# Varying a nanobody against a phage head-tail joining protein

The nanobody studied here covers a surface of a phage head-tail joining protein made of several β-strands and the neighbouring C-terminal tail. The strands offer tyrosine, leucine, methionine and arginine side chains, along with backbone groups free to form hydrogen bonds. The tail is polar and acidic.

Target sequence: MFDTRIEILEYRQMRDEYNDRTQELMRVAVCYAQRTESGGRENLYAGRIVHENEVVYTIRYREGLRAGMIVNDGGAQHRITSIHAEGRRWRLHLKTMKSDAES

Starting nanobody: EVQLLESGGGEVQPGGSLRLSCAASGFTVSSYNMSWYRQAPGKQREWVSEILRSGGTLYAESVKGRFTISRDNAKNTLYLQMSSLRAEDTAVYYCAKRGLRRGGRIDLHWGQGTLVTVKP

The predicted pose of the binder on its target:
Amino acid sequence: MFDTRIEILEYRQMRDEYNDRTQELMRVAVCYAQRTESGGRENLYAGRIVHENEVVYTIRYREGLRAGMIVNDGGAQHRITSIHAEGRRWRLHLKTMKSDAES
Amino acid sequence: EVQLLESGGGEVQPGGSLRLSCAASGFTVSSYNMSWYRQAPGKQREWVSEILRSGGTLYAESVKGRFTISRDNAKNTLYLQMSSLRAEDTAVYYCAKRGLRRGGRIDLHWGQGTLVTVKP
Repeated sequence: MFDTRIEILEYRQMRDEYNDRTQELMRVAVCYAQRTESGGRENLYAGRIVHENEVVYTIRYREGLRAGMIVNDGGAQHRITSIHAEGRRWRLHLKTMKSDAES
Repeated sequence: EVQLLESGGGEVQPGGSLRLSCAASGFTVSSYNMSWYRQAPGKQREWVSEILRSGGTLYAESVKGRFTISRDNAKNTLYLQMSSLRAEDTAVYYCAKRGLRRGGRIDLHWGQGTLVTVKP
């Protein structure tokens, strides 16, 4: 079930008021995804929580996504580490790791 | 002002190793998420690795197990240790400081880059 609304974000090169190169995090897509916490229950069986930051987002196929883009899931940011296609242009599995930028 | 200066690039044979450095000034490296990106000729810049303020490390799947990101807080320097290098790793490598997001604006600063060439 594709019930999780996510935003997919990408850094785009910009110049600030001092003409220095900077990057702006821009929204490039909004999708509904199936959210799967990879290894959540399985990794708990080793007596510890491992890879609690790893989440897979499954979406309908679309072009233009790549590793390094950011998934924003309700304010939590996850960096896409790999993308795996399922079927002929059917679905994409976005393997992500939590990557908070708050300071 | 924020400055990032990459170094350590060069030519190496497949299977070789290099250590890239990024000397930072104008901010404390350990206070920010820091990243490495790379850009091969004719291709889009791609994310390679990140070290979080917490010390947690993230890697693109294509480099996981071969590259190690680290930092030396005393030298205010970010590193990328690259091993088992392949032709597809040929690119200009950039370090980047990830800043605060304020209404979509990001203080993400890049260095000049350092060229890594993997040749037979």

Residues are numbered sequentially along each chain, not by an antibody scheme. At the start, the binder's CDR3 loop lies against target Tyr11, Gln23 and Leu25. Its framework and CDR2 surround target Arg79, and all three CDRs reach the tail, Ser99 to Ser103.

Every structure and outcome below is computed, with no assay behind it. Each mutant is compared with the template, the best design so far, and its swaps are carried forward only if it improves on that design.

## L58I

In terms of predicted binding, L58I makes the nanobody far superior to the starting template. In CDR2, Leu58 rests against target Met97, while Ile58 reaches both Met97 and Ser99. Moving the branch point nearer the backbone may fit the base of the tail better. Binder Arg98 also shifts, moving away from the like charge of target Arg79 and trading a hydrogen bond to Ser99 for a salt bridge with Glu102. This mutant becomes the template.

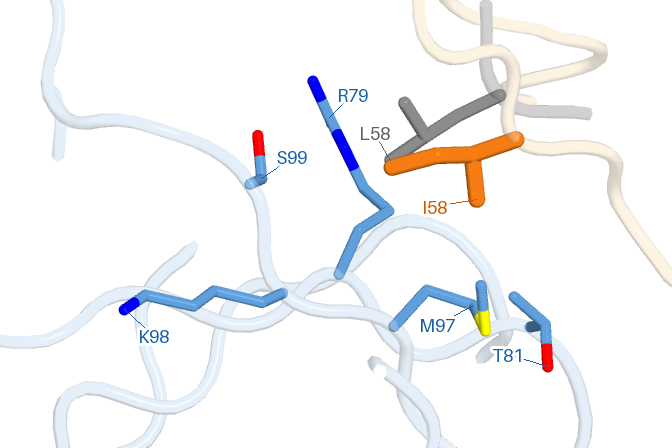
L58I, with the old side chain in gray, the new one in orange, and target residues including Met97 and Ser99 in blue. Only one of the repeated predictions is pictured each time, with dashes for its possible hydrogen bonds; a bond that most other predictions lack is treated as absent in the text.

## D107Y and L108Y

The D107Y/L108Y mutant, set against the template, is predicted to be a much weaker binder. In CDR3, Asp107 lies against target Thr22 and hydrogen-bonds to the backbone of Gln23, while binder Leu108 contacts target Tyr11 and Gln23. The mutant cannot be placed reliably on the target. Adjacent tyrosines may be too bulky here, although neither is tested alone.

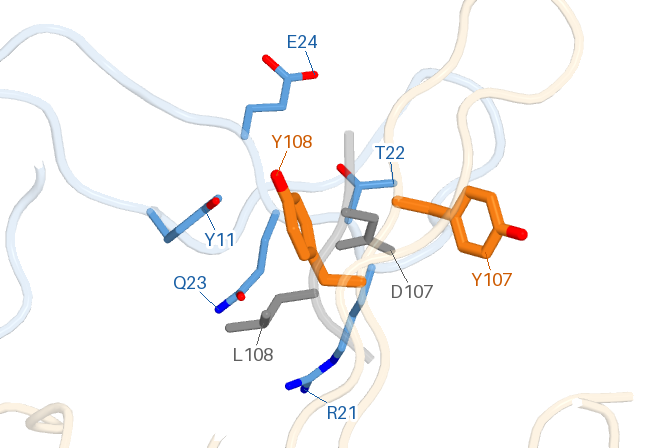
D107Y and L108Y beside target Tyr11, Thr22 and Gln23.

## R98Y, G99T and D107T

The computed result of R98Y, G99T and D107T, all in CDR3, is poorer binding. Binder Arg98 hydrogen-bonds to target Tyr11 and Gln77 and pairs with Glu102, whereas tyrosine keeps only the packing against Tyr11. Binder Thr107 merely grazes the strand that aspartate held, and position 99 makes no lasting contact before or after. The lost polar bonds are a plausible cause.

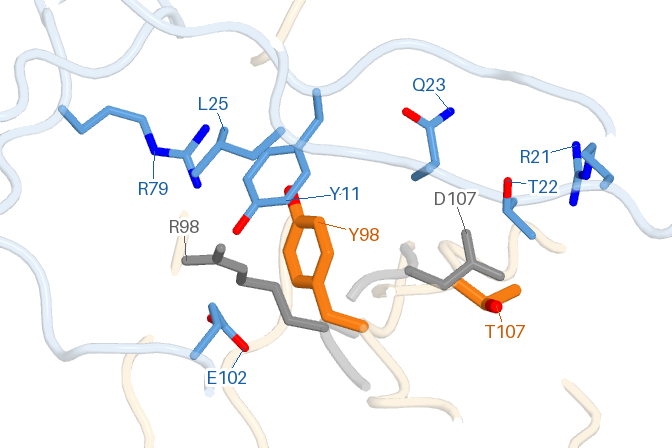
R98Y and D107T near target Tyr11, Thr22, Gln23 and Glu102.

## S31R, R102S and R105S

As modelled, S31R, R102S and R105S leave the binder about as sticky toward the target as before. In CDR3, Arg102 gives up salt bridges with target Asp16 and Asp20, and Arg105 gives up its bridge with target Glu24. Arg31 in CDR1 finds no stable partner. These charge pairs seem dispensable, perhaps because water competes for them. The template stays unchanged.

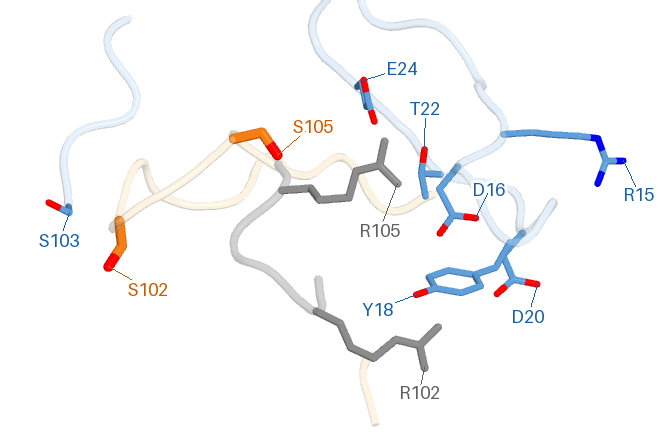
R102S and R105S near target Asp16, Asp20 and Glu24.

## R98L, D107S and L108I

Checked in silico, R98L with D107S and L108I looks like a large downgrade. Binder Leu98 cannot make arginine's hydrogen bonds or salt bridge and only brushes target Tyr11 and Arg79. Binder Ser107 loses the bond to the target's Gln23 backbone. Since Ile108 keeps leucine's packing partners, suspicion falls mainly on the other two swaps.

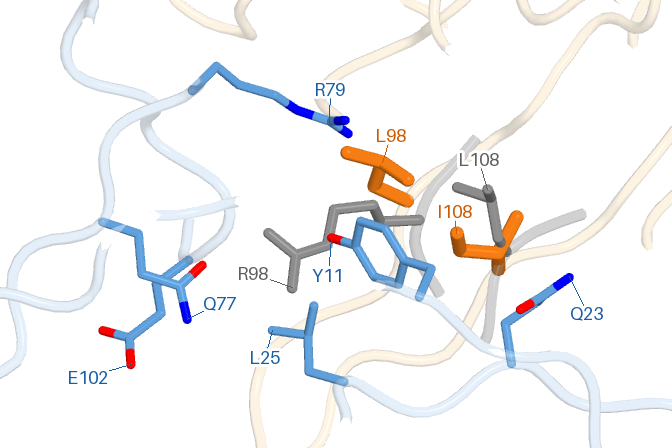
R98L and L108I near target Tyr11, Gln23, Gln77 and Glu102.

## E50L and R53L

E50L and R53L are expected to make the binder far inferior to the template. In CDR2, Glu50 forms a salt bridge with target Arg79, and Arg53 leans on target Ser103. No dependable arrangement emerges for the mutant. The leucines would deprive Arg79 of its counter-charge and remove a positive charge beside the acidic tail, and either could matter.

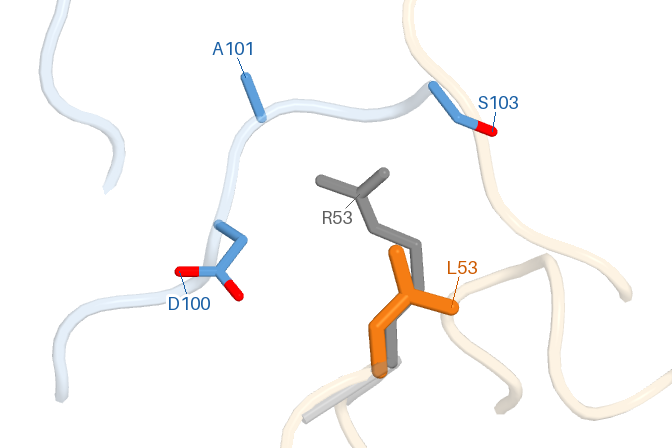
R53L, laid onto the template's pose, beside target Asp100, Ala101 and Ser103.

## S31T, L100W and L108H

Set against the template, the S31T/L100W/L108H mutant is a stronger binder in the prediction. Leu100 in CDR3 has no consistent partner, but the broad ring of Trp100 reaches target Leu9, Leu25, Gln77 and Ala101. Binder His108 retains the packing against target Tyr11 and Gln23, while Thr31 in CDR1 makes no lasting contact. The tryptophan's added packing is a likely explanation, though no mutant isolates it. All three swaps enter the template.

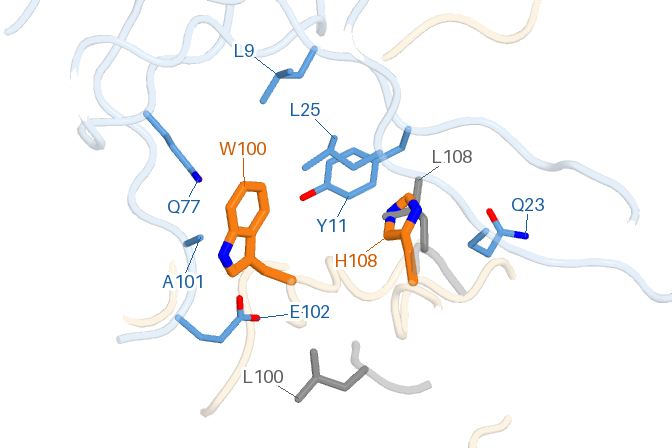
L100W and L108H near target Leu9, Tyr11, Gln23 and Leu25, with the old binder laid onto the new pose.

## N33Y and R105K

The predicted verdict on N33Y with R105K is much poorer binding. Asn33 in CDR1 hydrogen-bonds to the backbone of target Asp100, and Arg105 in CDR3 touches target Thr22. The mutant's placement is too uncertain to show new contacts. Lysine preserves the charge, so replacing a small amide with a large ring is the likelier cause.

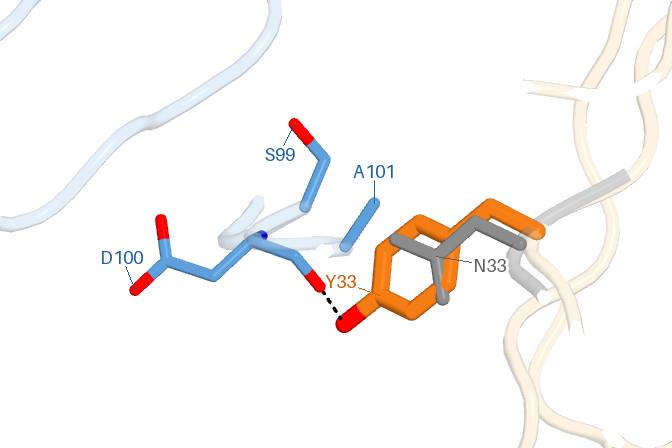
N33Y beside target Ser99, Asp100 and Ala101.

## D107V

In the model, D107V renders the binder far less sticky toward the target. Binder Asp107 has no persistent target contact in this template, and the mutant yields no reliable complex, so the contacts do not explain the loss. An effect on the shape of CDR3 in this sequence context is possible.

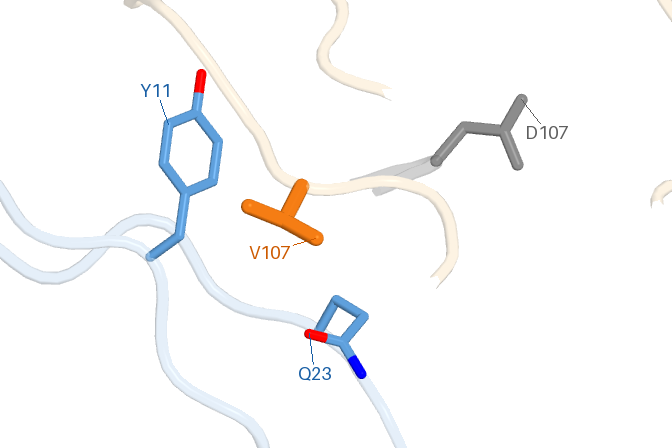
D107V, laid onto the template's pose, near target Tyr11 and Gln23.

## H108N

Examined computationally, H108N looks like a major downgrade. Binder His108 sits against target Tyr11 and Gln23, whereas asparagine only skims Arg21 and Thr22. Binder Trp100 also loses touch with target Ala101. This single swap suggests that position 108 needs more packing surface than a small polar amide supplies.

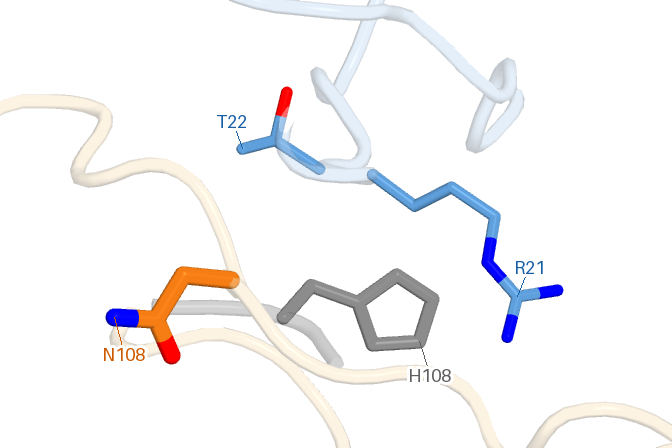
H108N near target Arg21 and Thr22, with the old binder laid onto the new pose.

## Y59N and I106Y

For predicted binding, Y59N and I106Y make the nanobody inferior to the template. Position 59 in CDR2 hardly reaches target Thr81 with either residue. In CDR3, Ile106 nestles among target Tyr11, Gln23, Glu24 and Leu25 and pairs backbone to backbone with Gln23. Tyrosine keeps only Tyr11 and Leu25, and binder Gly99 loses its backbone bond to target Tyr11. The larger ring may hold the loop away from the strand.

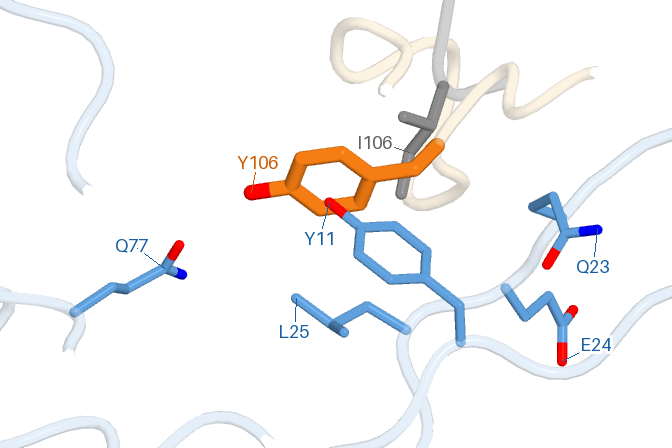
I106Y among target Tyr11, Gln23, Glu24 and Leu25.

## Y32N and G99D

The Y32N/G99D mutant is computed to be a much weaker binder than the template. In CDR1, Tyr32 gives up only a glancing contact with target Glu102. In CDR3, Asp99 loses glycine's backbone bond to target Tyr11 and brings a negative charge near Glu102. Binder Arg53, Arg98 and Trp100 all lose contacts with the tail, although binder Glu61 gains a salt bridge with target Arg48. Charge repulsion or reduced loop flexibility could be responsible.

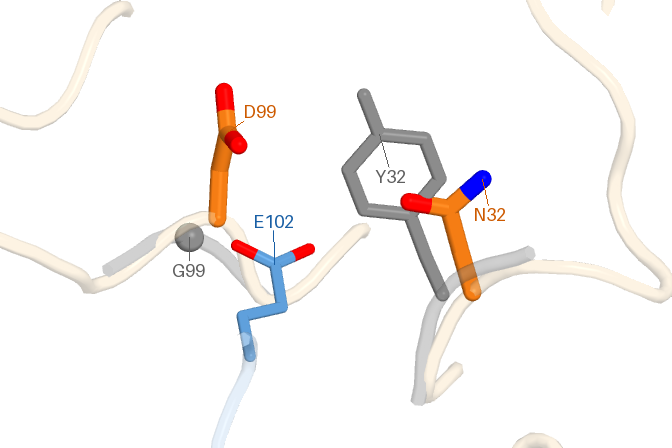
Y32N and G99D near target Glu102.

## Y32R, L52Y and R53Y

For Y32R, L52Y and R53Y together, the prediction is sharply poorer binding. All three positions face the tail. Binder Tyr32 grazes target Glu102, binder Leu52 rests on Ser99, and binder Arg53 lies along Glu102 while bonding to the Ala101 backbone. The mutant has no trustworthy placement, so crowding by the neighbouring tyrosines in CDR2 remains a conjecture.

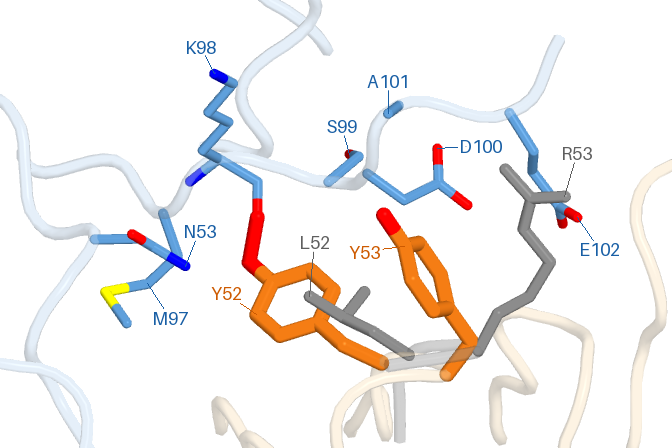
L52Y and R53Y beside target residues Met97 to Glu102.

## D107V and H108L

As modelled, D107V with H108L renders the binder stickier toward the target. Binder Val107 meets target Glu24, where aspartate had no regular partner. Binder Leu108, the starting residue, keeps histidine's contact with target Tyr11 and exchanges packing on Gln23 for a backbone-to-backbone hydrogen bond. Binder Asn33 and Leu52 gain tail contacts, while Glu50 loses a bond to target Ser99 and Arg98 loses its packing on target Tyr11.

Valine is thus strongly disfavored beside His108, yet part of an improvement beside Leu108. Leucine may seat this stretch of backbone so that valine can pack. Both swaps join the template.

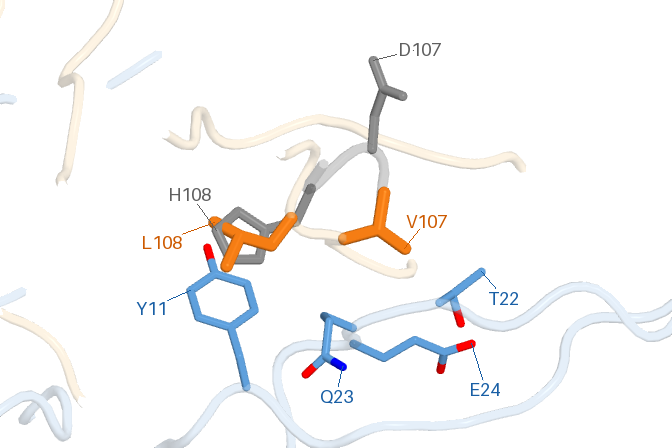
D107V and H108L beside target Tyr11, Gln23 and Glu24.

## N33Y and I58M

Tested in silico, N33Y with I58M looks like a steep downgrade. Binder Tyr33 still bonds to the tail's backbone but loses asparagine's hydrogen bond and packing with target Glu102. Binder Met58 keeps isoleucine's contacts with target Arg79 and Met97 and adds Ser99. Elsewhere, binder Ser54 and Arg45 lose hydrogen bonds to target Asp100 and Arg66, respectively. The new side chains may make their contacts at the expense of the surrounding fit.

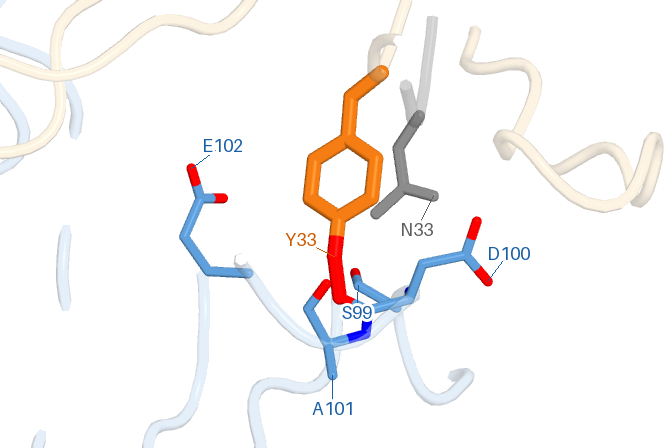
N33Y beside target residues Ser99 to Glu102.

## N33Y, E50T and R53K

N33Y, E50T and R53K are predicted to leave the binder far inferior to the template. Binder Asn33 and Arg53 hold the target's tail from Asp100 to Glu102, and binder Glu50 pairs with target Arg79. The mutant settles into no credible complex. Threonine cannot replace the salt bridge, and the other swaps may disturb the tail, but their shares cannot be separated.

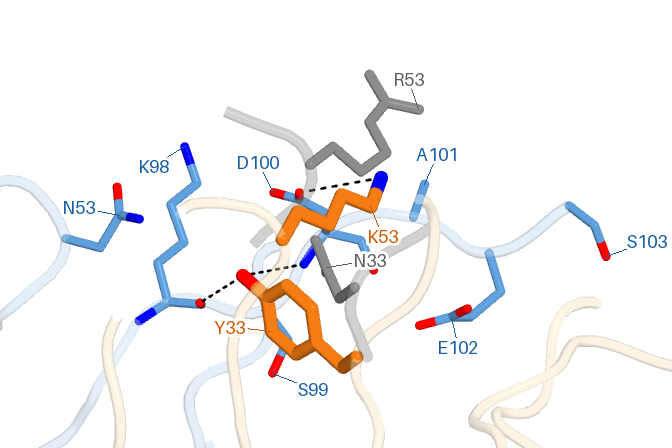
N33Y and R53K beside target residues Lys98 to Ser103.

## E50T and L108W

Compared with the template, the E50T/L108W mutant is expected to bind much more weakly. Threonine removes the binder's charge opposite target Arg79, while tryptophan puts a large ring where binder Leu108 fits against target Tyr11 and Gln23. With no reliable structure for the mutant, lost charge pairing and crowding are both plausible.

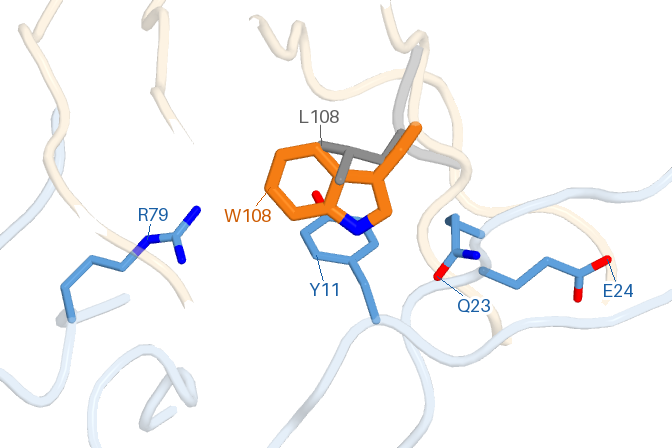
L108W, laid onto the template's pose, near target Tyr11, Gln23 and Arg79.

## N33S and R98A

The computed outcome of N33S with R98A is far poorer binding. Binder Asn33 hydrogen-bonds to target Asp100 and Glu102, and binder Arg98 to target Tyr11 and Gln77. The mutant cannot be positioned with confidence. Serine may be too short to stand in for asparagine, and alanine has none of arginine's polar reach.

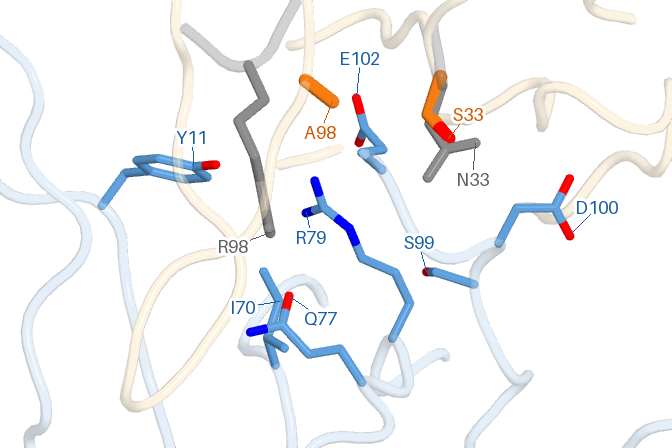
N33S and R98A, laid onto the template's pose, near target Tyr11, Gln77, Asp100 and Glu102.

## The best design and what the target favors

The best design is the template formed by D107V and H108L. It differs from the start by S31T, L58I, L100W and D107V, and is predicted to bind far better, with a confidently modelled interface.

Final sequence: EVQLLESGGGEVQPGGSLRLSCAASGFTVSTYNMSWYRQAPGKQREWVSEILRSGGTIYAESVKGRFTISRDNAKNTLYLQMSSLRAEDTAVYYCAKRGWRRGGRIVLHWGQGTLVTVKP

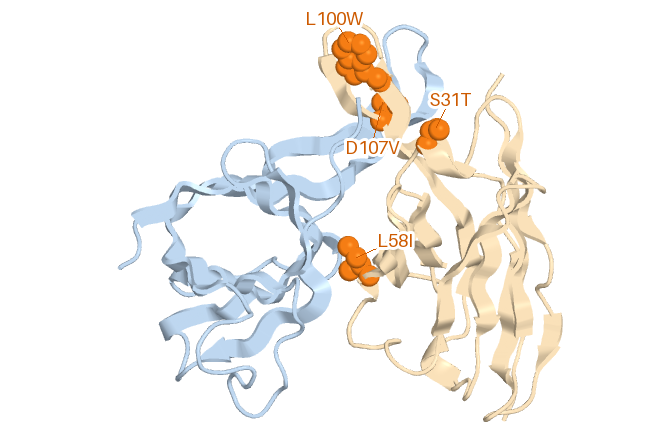
The whole final complex, with the target in pale blue, the binder in pale orange and the side chains that differ from the start as orange spheres.

Along target Tyr11 and Gln23 to Leu25, the predictions favor compact hydrophobic residues in CDR3: Ile106, Val107 and Leu108, with backbone hydrogen bonds to the strand. The valine is favored only with leucine beside it. Tryptophan at binder position 100 belongs to an improved mutant, although its packing is not a steady feature of the final model.

Around target Arg79 and Met97, they favor an acidic Glu50 and a β-branched Ile58 on the binder, next to framework contacts from Tyr37, Trp47 and Glu61 that no swap tests. At the acidic tail, they favor keeping binder Asn33, Leu52 and Arg53, together with Arg98, which also bonds to target Tyr11 and Gln77. The salt bridges of binder Arg102 and Arg105 appear to matter little.

The predictions disfavor asparagine at binder position 108, and Val107 beside His108. On the weaker evidence of combined swaps, they also disfavor tyrosine at 33, 52 or 53, large aromatic rings at 106 to 108, aspartate at 99, and the loss of Glu50 or Arg98.